Student: A lone phenylalanine stands out in this mostly helical site, among cysteines, alanines and isoleucines. It belongs to our target, a PUM-HD domain-containing protein from flowering plants (Mesangiospermae).

The target sequence is: MAQDQNGCRWLQRIFDEGTSEDVQIIFNEIIDHVVTLMLKPFGNYVIQKLLDVCNEEQRLQIVFMVTKEPGQLVGICLNTYGTRAAQKLIETLKTRQQILFVVSSLKPGFLDLVKDQNGNHVIQRCLQCLSNEDKKFIFDAAAKFCVEIATHRHGCCVIQRCITHSTGNIETN

The starting minibinder, 65 residues long, is: DMEYVLEVILRLTLIRVAYLRRKTREYRREGDKKNERRAQRDARMFSRAARRLARLLARERRKNQ

How does it sit on the target?

Tutor: Its first helix runs from that phenylalanine, the target's Phe139, past Cys146 to Thr151. Its second helix lies against the target's Gln160, Ile163, Thr167 and Ile170. All structures and effects here come from computational predictions, with nothing measured. Each round mutates the reference, meaning the best design so far, and is compared with it.

Student: The first round makes V5I and A49T in the binder. What happens?

Tutor: The predicted effect is positive, and this becomes the reference. In the first helix, Ile5 keeps valine's contact with the target's Phe139 and also reaches Asn132. In the second, Thr49 only grazes the target's Ile163, where alanine sat snugly. Elsewhere, the binder's Val8 gains Phe139, Arg16 gains a hydrogen bond to the His152 backbone, and Leu6 trades Ile170 for Thr167, while Met2 loses Ile170 and Phe46 loses Ile163. Fuller cover of the phenylalanine may help, but neither mutation can be credited alone.

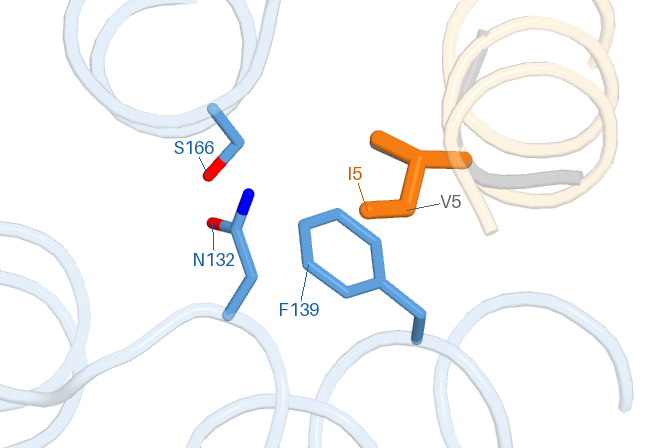
V5I beside the target's Asn132, Phe139 and Ser166, with the old side chain gray, the new one orange and target residues blue. Each close-up shows one of several predicted models, with close polar atoms joined by dashes; a bond that most other predictions lack is treated as absent in the text.

Student: What about I5K with L12F?

Tutor: The predicted effect is strongly negative, and the binder can no longer be placed reliably. Ile5 lay against the target's Asn132 and Phe139, and Leu12, farther along the first helix, against Cys146, Ile149 and Ile159. Lysine brings charge to an aromatic surface, and phenylalanine may fit poorly where leucine sat. Either could be responsible.

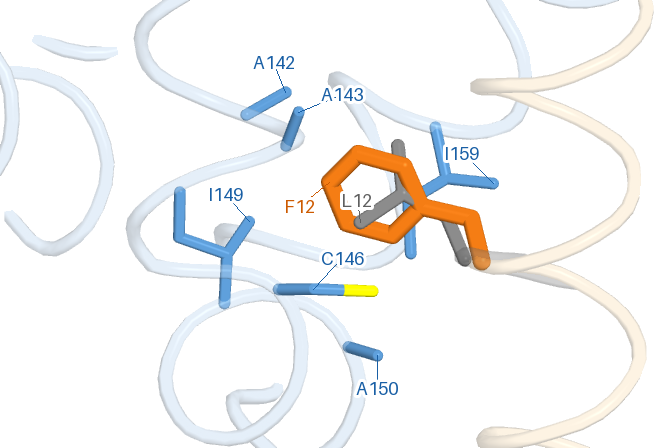
L12F near the target's Cys146, Ile149 and Ile159.

Student: And I9W by itself?

Tutor: It has a large negative predicted effect, leaving no trustworthy binding arrangement. The binder's Ile9, in the first helix, nestles among the target's Phe139, Cys162 and Ile163. Tryptophan is hydrophobic too, so the likely trouble is a rigid double ring in space that suits isoleucine.

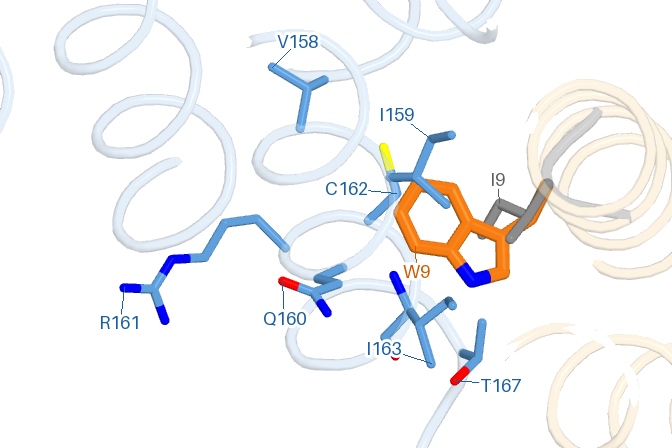
I9W laid onto the reference pose, near the target's Ile159, Cys162 and Ile163.

Student: How does I9K fare together with L53K?

Tutor: The predicted effect is very negative, and the binder's position becomes uncertain. Ile9 had its hydrophobic cluster on the target, whereas Leu53, in the second helix, only brushed Thr167 and Ile170. Burying a charge without a partner is costly, which makes Lys9 my main suspect, though the pair doesn't prove it.

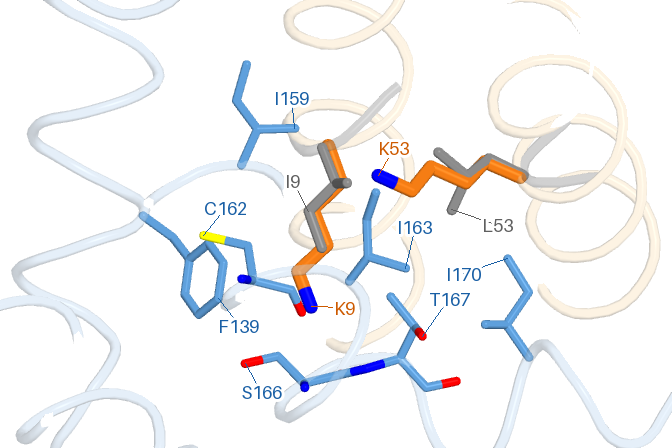
I9K and L53K laid onto the reference pose, near the target's Phe139, Cys162, Ile163, Thr167 and Ile170.

Student: What does Y19A do?

Tutor: Its predicted effect is sharply negative. The binder's Tyr19 rests on the target's Thr151 at one end of the interface, and with alanine no dependable complex emerges. The ring may cap that edge or steady the binder itself, though so modest a contact hardly explains the size of the loss.

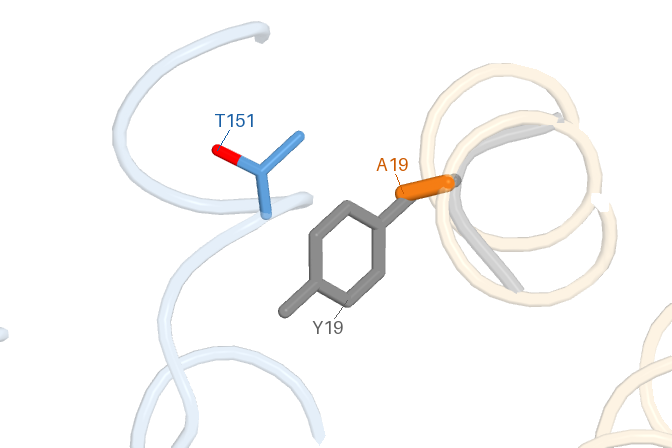
Y19A laid onto the reference pose, beside the target's Thr151.

Student: Next come L6Y and R52E. What is the result?

Tutor: Negative, by the prediction. Tyr6 in the first helix touches the target's Thr167 as leucine did, Glu52 in the second keeps arginine's contact with Ile170, and the binder's Leu12 adds Ala142. The contacts don't explain the decline. Glutamate might be repelled by the target's nearby Glu171, but the tyrosine could equally be at fault.

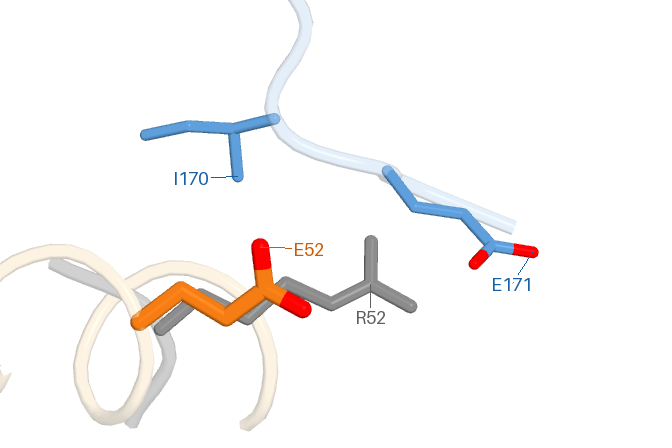
R52E beside the target's Ile170 and Glu171.

Student: What follows from I9V and I15T?

Tutor: A large negative predicted effect. The binder settles in a different position, where neither new residue holds a consistent contact. Ile9 had met the target's Phe139, Cys162 and Ile163, and Ile15, on the same helix, had covered Cys146, Val147 and Ala150. The binder's Ile5 also loses Asn132, Leu6 loses Thr167 and Arg11 loses Cys146. Both replacements are smaller and threonine is polar, so together they plausibly leave too little hydrophobic surface to hold the helix in place.

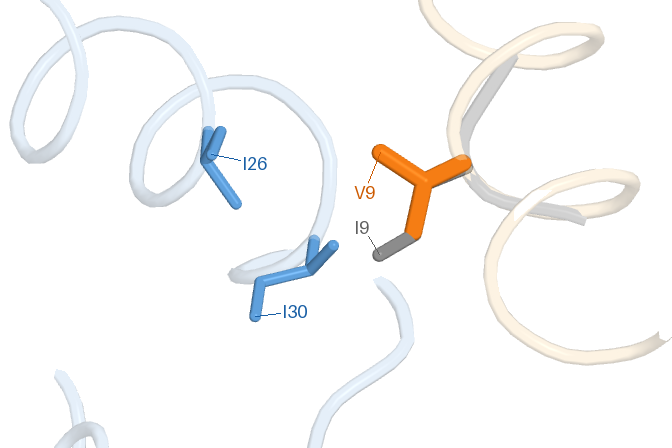
I9V with the earlier binder laid onto the new pose, near the target's Ile26 and Ile30.

Student: How about Y4E with I5R?

Tutor: Here the predicted effect is negative. The binder's Tyr4 hydrogen-bonded to the target's Asp140, while Glu4 merely skims Lys136. Arg5 still lies against Asn132 and Phe139, and the binder's Arg52 picks up Asn173. Replacing a hydrogen-bond donor with an acid near aspartate seems a likely cost, although arginine may also suit the phenylalanine less well than isoleucine does.

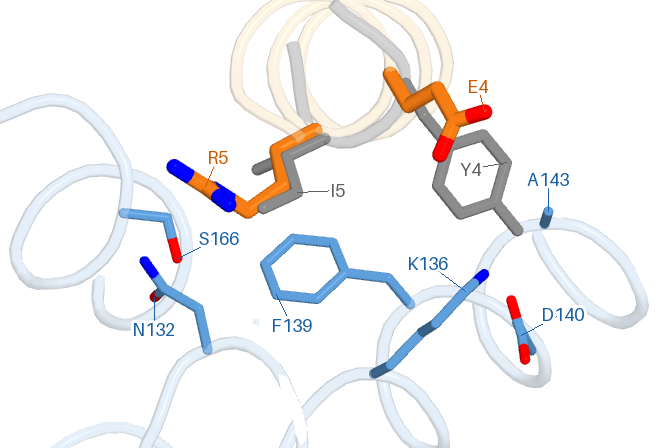
Y4E and I5R near the target's Asn132, Lys136, Phe139 and Asp140.

Student: What does T13V bring?

Tutor: A positive predicted effect, so it joins the reference. Like threonine, Val13 in the first helix makes only glancing contact with the target's Ile159 and Ile163. The binder's Met2 regains Ile170, while Arg52 loses it, and Arg16 gives up Ile159 and its bond to the His152 backbone. Those changes offer no clear explanation. Valine swaps a hydroxyl for a methyl at nearly the same size, which may suit the hydrophobic surroundings.

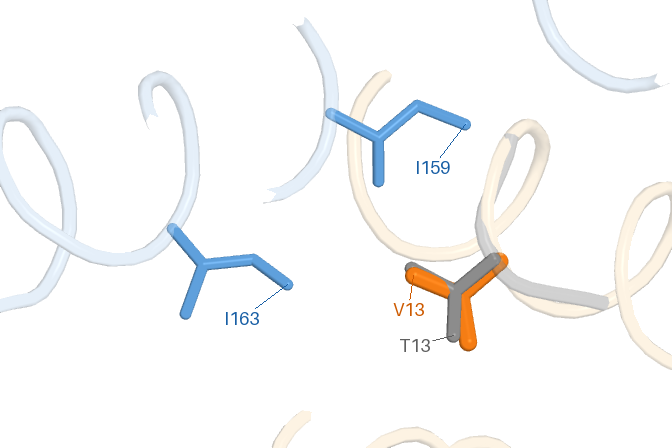
T13V beside the target's Ile159 and Ile163.

Student: And R11A?

Tutor: The predicted effect is heavily negative. Arg11, in the binder's first helix, lay against the target's Cys146, and alanine keeps no lasting contact. Leu6 also loses the target's Thr167, and a new salt bridge from the binder's Arg52 to Glu171 doesn't compensate. Arginine's long stem may supply packing that a methyl group cannot.

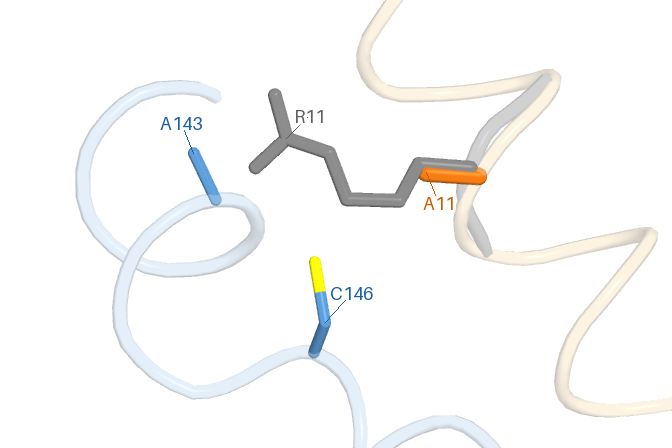
R11A near the target's Ala143 and Cys146.

Student: What happens with R59E?

Tutor: The predicted effect is about neutral, and the reference stays. Arg59, late in the binder's second helix, hardly reached the target's Thr172, and glutamate makes no regular contact. The position seems too peripheral for a charge reversal to matter.

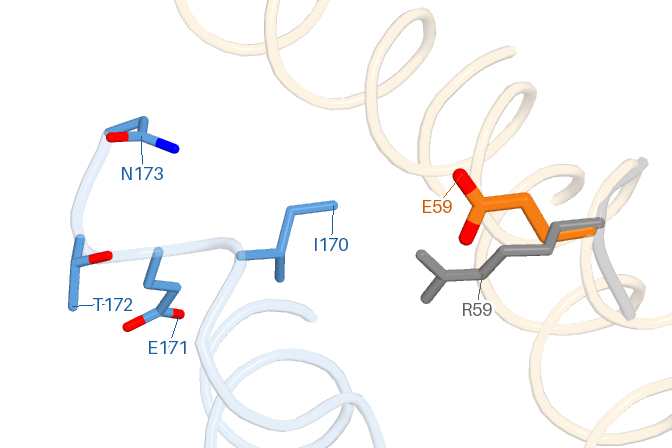
R59E near the target's Ile170, Glu171, Thr172 and Asn173.

Student: What do M2F and F46W do together?

Tutor: Their predicted effect is positive, and both are carried forward. At the start of the first helix, Phe2 rests on the target's Thr167, whereas methionine touched Ile170. In the second helix, Phe46 met the target's Cys156 and Gln160, while Trp46 spans Ile159, Gln160 and Ile163. The binder's Arg52 also returns to Ile170. A broader ring over those isoleucines is an appealing explanation, but Phe2 may contribute as well.

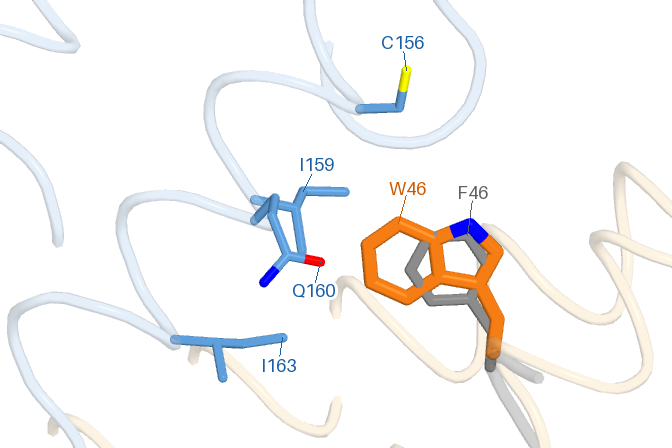
F46W beside the target's Cys156, Ile159, Gln160 and Ile163.

Student: How does R16L turn out?

Tutor: Strongly negative in its predicted effect, with no credible placement of the binder. Arg16, in the first helix, hydrogen-bonds to the backbone of the target's Ala150 and leans against Ala150 and Cys156. Leucine is shorter and cannot donate a side-chain hydrogen bond, so it probably removes a polar anchor.

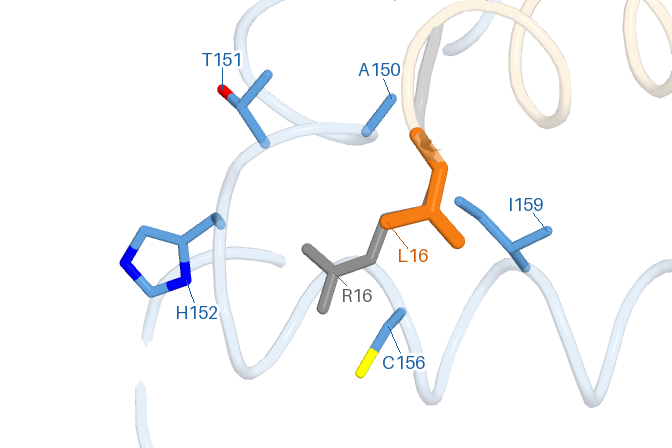
R16L laid onto the reference pose, near the target's Ala150, His152 and Cys156.

Student: What about W46I?

Tutor: That gives a large negative predicted effect. The binder's Trp46 covered the target's Ile159, Gln160 and Ile163. With isoleucine the binder moves, and this residue has no consistent partner. Both phenylalanine and tryptophan make contact from here, which suggests that the position needs the reach and flat face of an aromatic ring.

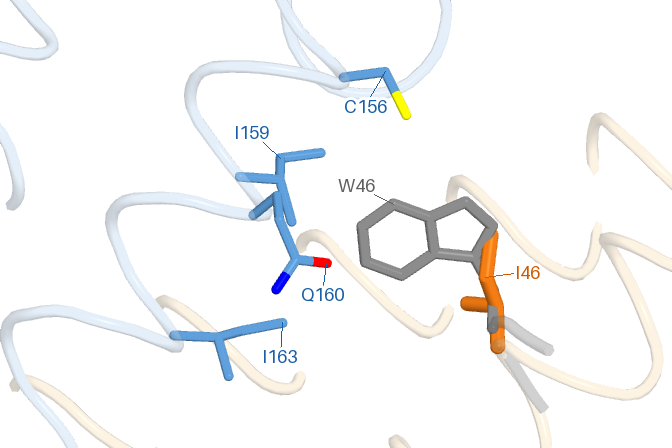
W46I near the target's Cys156, Ile159, Gln160 and Ile163.

Student: And R52K?

Tutor: The predicted effect is essentially nil, so arginine stays. The binder's Arg52 lay against the target's Ile170, while lysine lightly touches Ile170 and Glu171. That close contact appears dispensable, at least with another long, positively charged side chain in place.

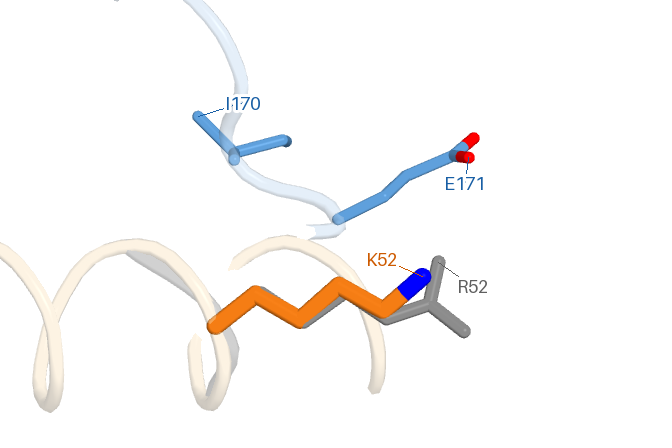
R52K beside the target's Ile170 and Glu171.

Student: What comes of pairing R16S with Y19R?

Tutor: The predicted effect is severely negative, and no reliable complex forms in the model. Serine is probably too short to reproduce the bond from the binder's Arg16 to the target's Ala150 backbone, or its contact with Cys156. Arginine at 19 replaces the ring that rested on Thr151. Each position has already proved sensitive alone in the predictions, so either could account for this.

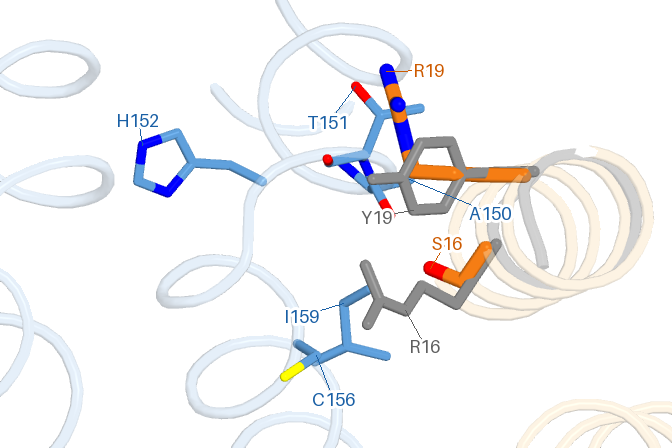
R16S and Y19R laid onto the reference pose, near the target's Ala150, Thr151 and Cys156.

Student: How do L12Q and L53F fare?

Tutor: They have a strongly negative predicted effect, leaving the binding arrangement unresolved. The binder's Leu12 sat among the target's Cys146, Ile149 and Ile159, and Leu53 by now rested on Ile170. Glutamine would put a polar amide into a hydrophobic patch, a likely penalty, but crowding by Phe53 can't be excluded.

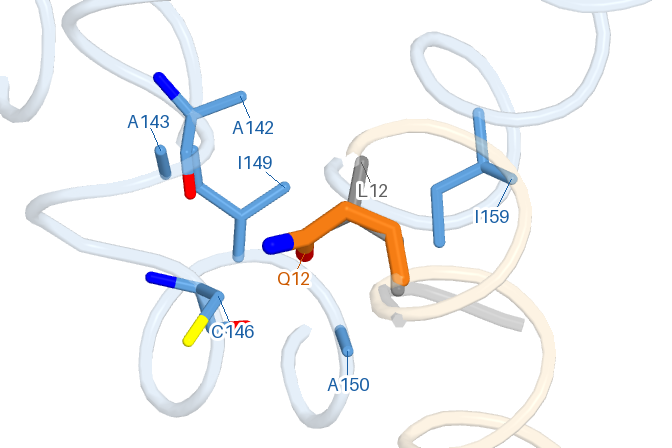
L12Q laid onto the reference pose, near the target's Cys146, Ile149 and Ile159.

Student: What does R11H do?

Tutor: Its predicted effect is negative, though less so than alanine's was. The binder's His11 keeps the contact that arginine made with the target's Cys146. That fits the idea that some bulk helps here. Arginine's remaining advantage might come from length or charge, but the contacts don't say which.

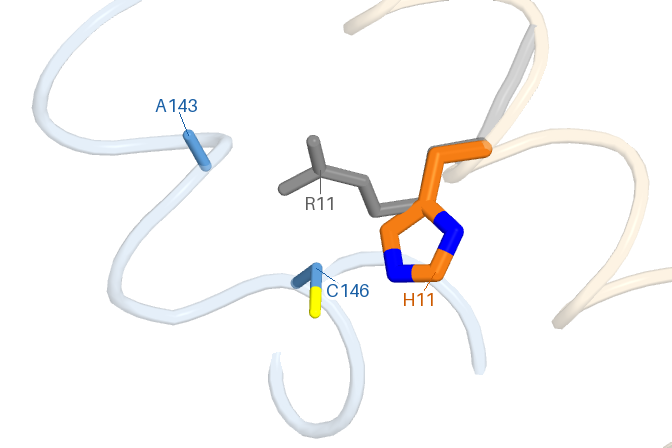
R11H near the target's Ala143 and Cys146.

Student: And L12A?

Tutor: The predicted effect is large and negative. Alanine still touches the target's Ile159 but loses leucine's contacts with Cys146 and Ile149, and the binder's Val8 slips off Phe139. This mutation stands alone, so it shows that the predictions depend on Leu12, probably because it fills a hydrophobic hollow. The losses in the pairs containing phenylalanine or glutamine here are consistent with a need for both the right shape and a nonpolar surface.

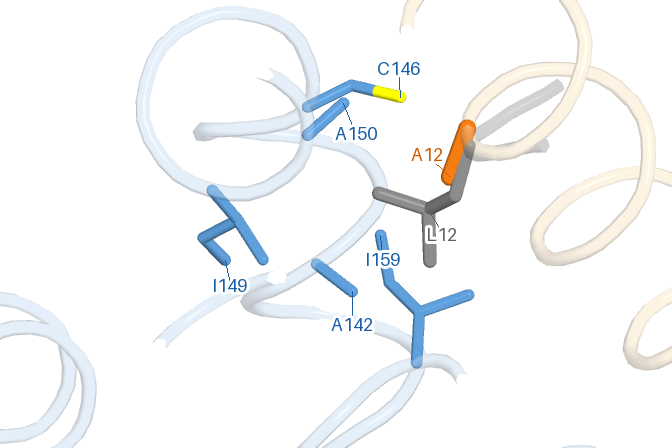
L12A near the target's Cys146, Ile149 and Ile159.

Student: Which design comes out best overall?

Tutor: The one carrying M2F, V5I, T13V, F46W and A49T. Its predicted effect relative to the start is strongly positive and its interface is modelled with confidence, though whether it really binds is unknown.

Its sequence is: DFEYILEVILRLVLIRVAYLRRKTREYRREGDKKNERRAQRDARMWSRTARRLARLLARERRKNQ

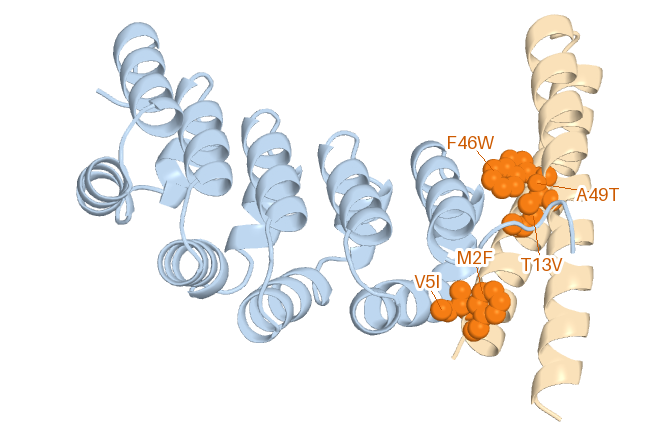
The whole final complex, with the target pale blue, the binder pale orange and the side chains that differ from the start as orange spheres.

Student: So what does this target want from a binder?

Tutor: The predictions favor a helix with a well-fitted aliphatic face. The binder's Ile9 meets the target's Phe139, Cys162 and Ile163, and Leu12 meets Cys146, Ile149 and Ile159. Ile5, Val8 and Ile15 extend that face, though none is tested alone, and valine is preferred to threonine at 13.

Around that core, they favor Arg11 against the target's Cys146, Arg16 reaching the Ala150 backbone, Tyr19 on Thr151 and, less certainly, Tyr4 bonding to Asp140. On the second helix they favor an aromatic residue at 46, with tryptophan in the best design covering Ile159, Gln160 and Ile163. There is more freedom at the edge, where the binder's position 52 accepts lysine and 59 accepts glutamate.

The changes to avoid, on these predictions, are oversizing position 9, shrinking 12, shortening the arginines at 11 and 16, and removing the rings at 19 and 46. Charged or polar side chains in the hydrophobic core also look unfavorable, although that evidence comes only from paired mutations.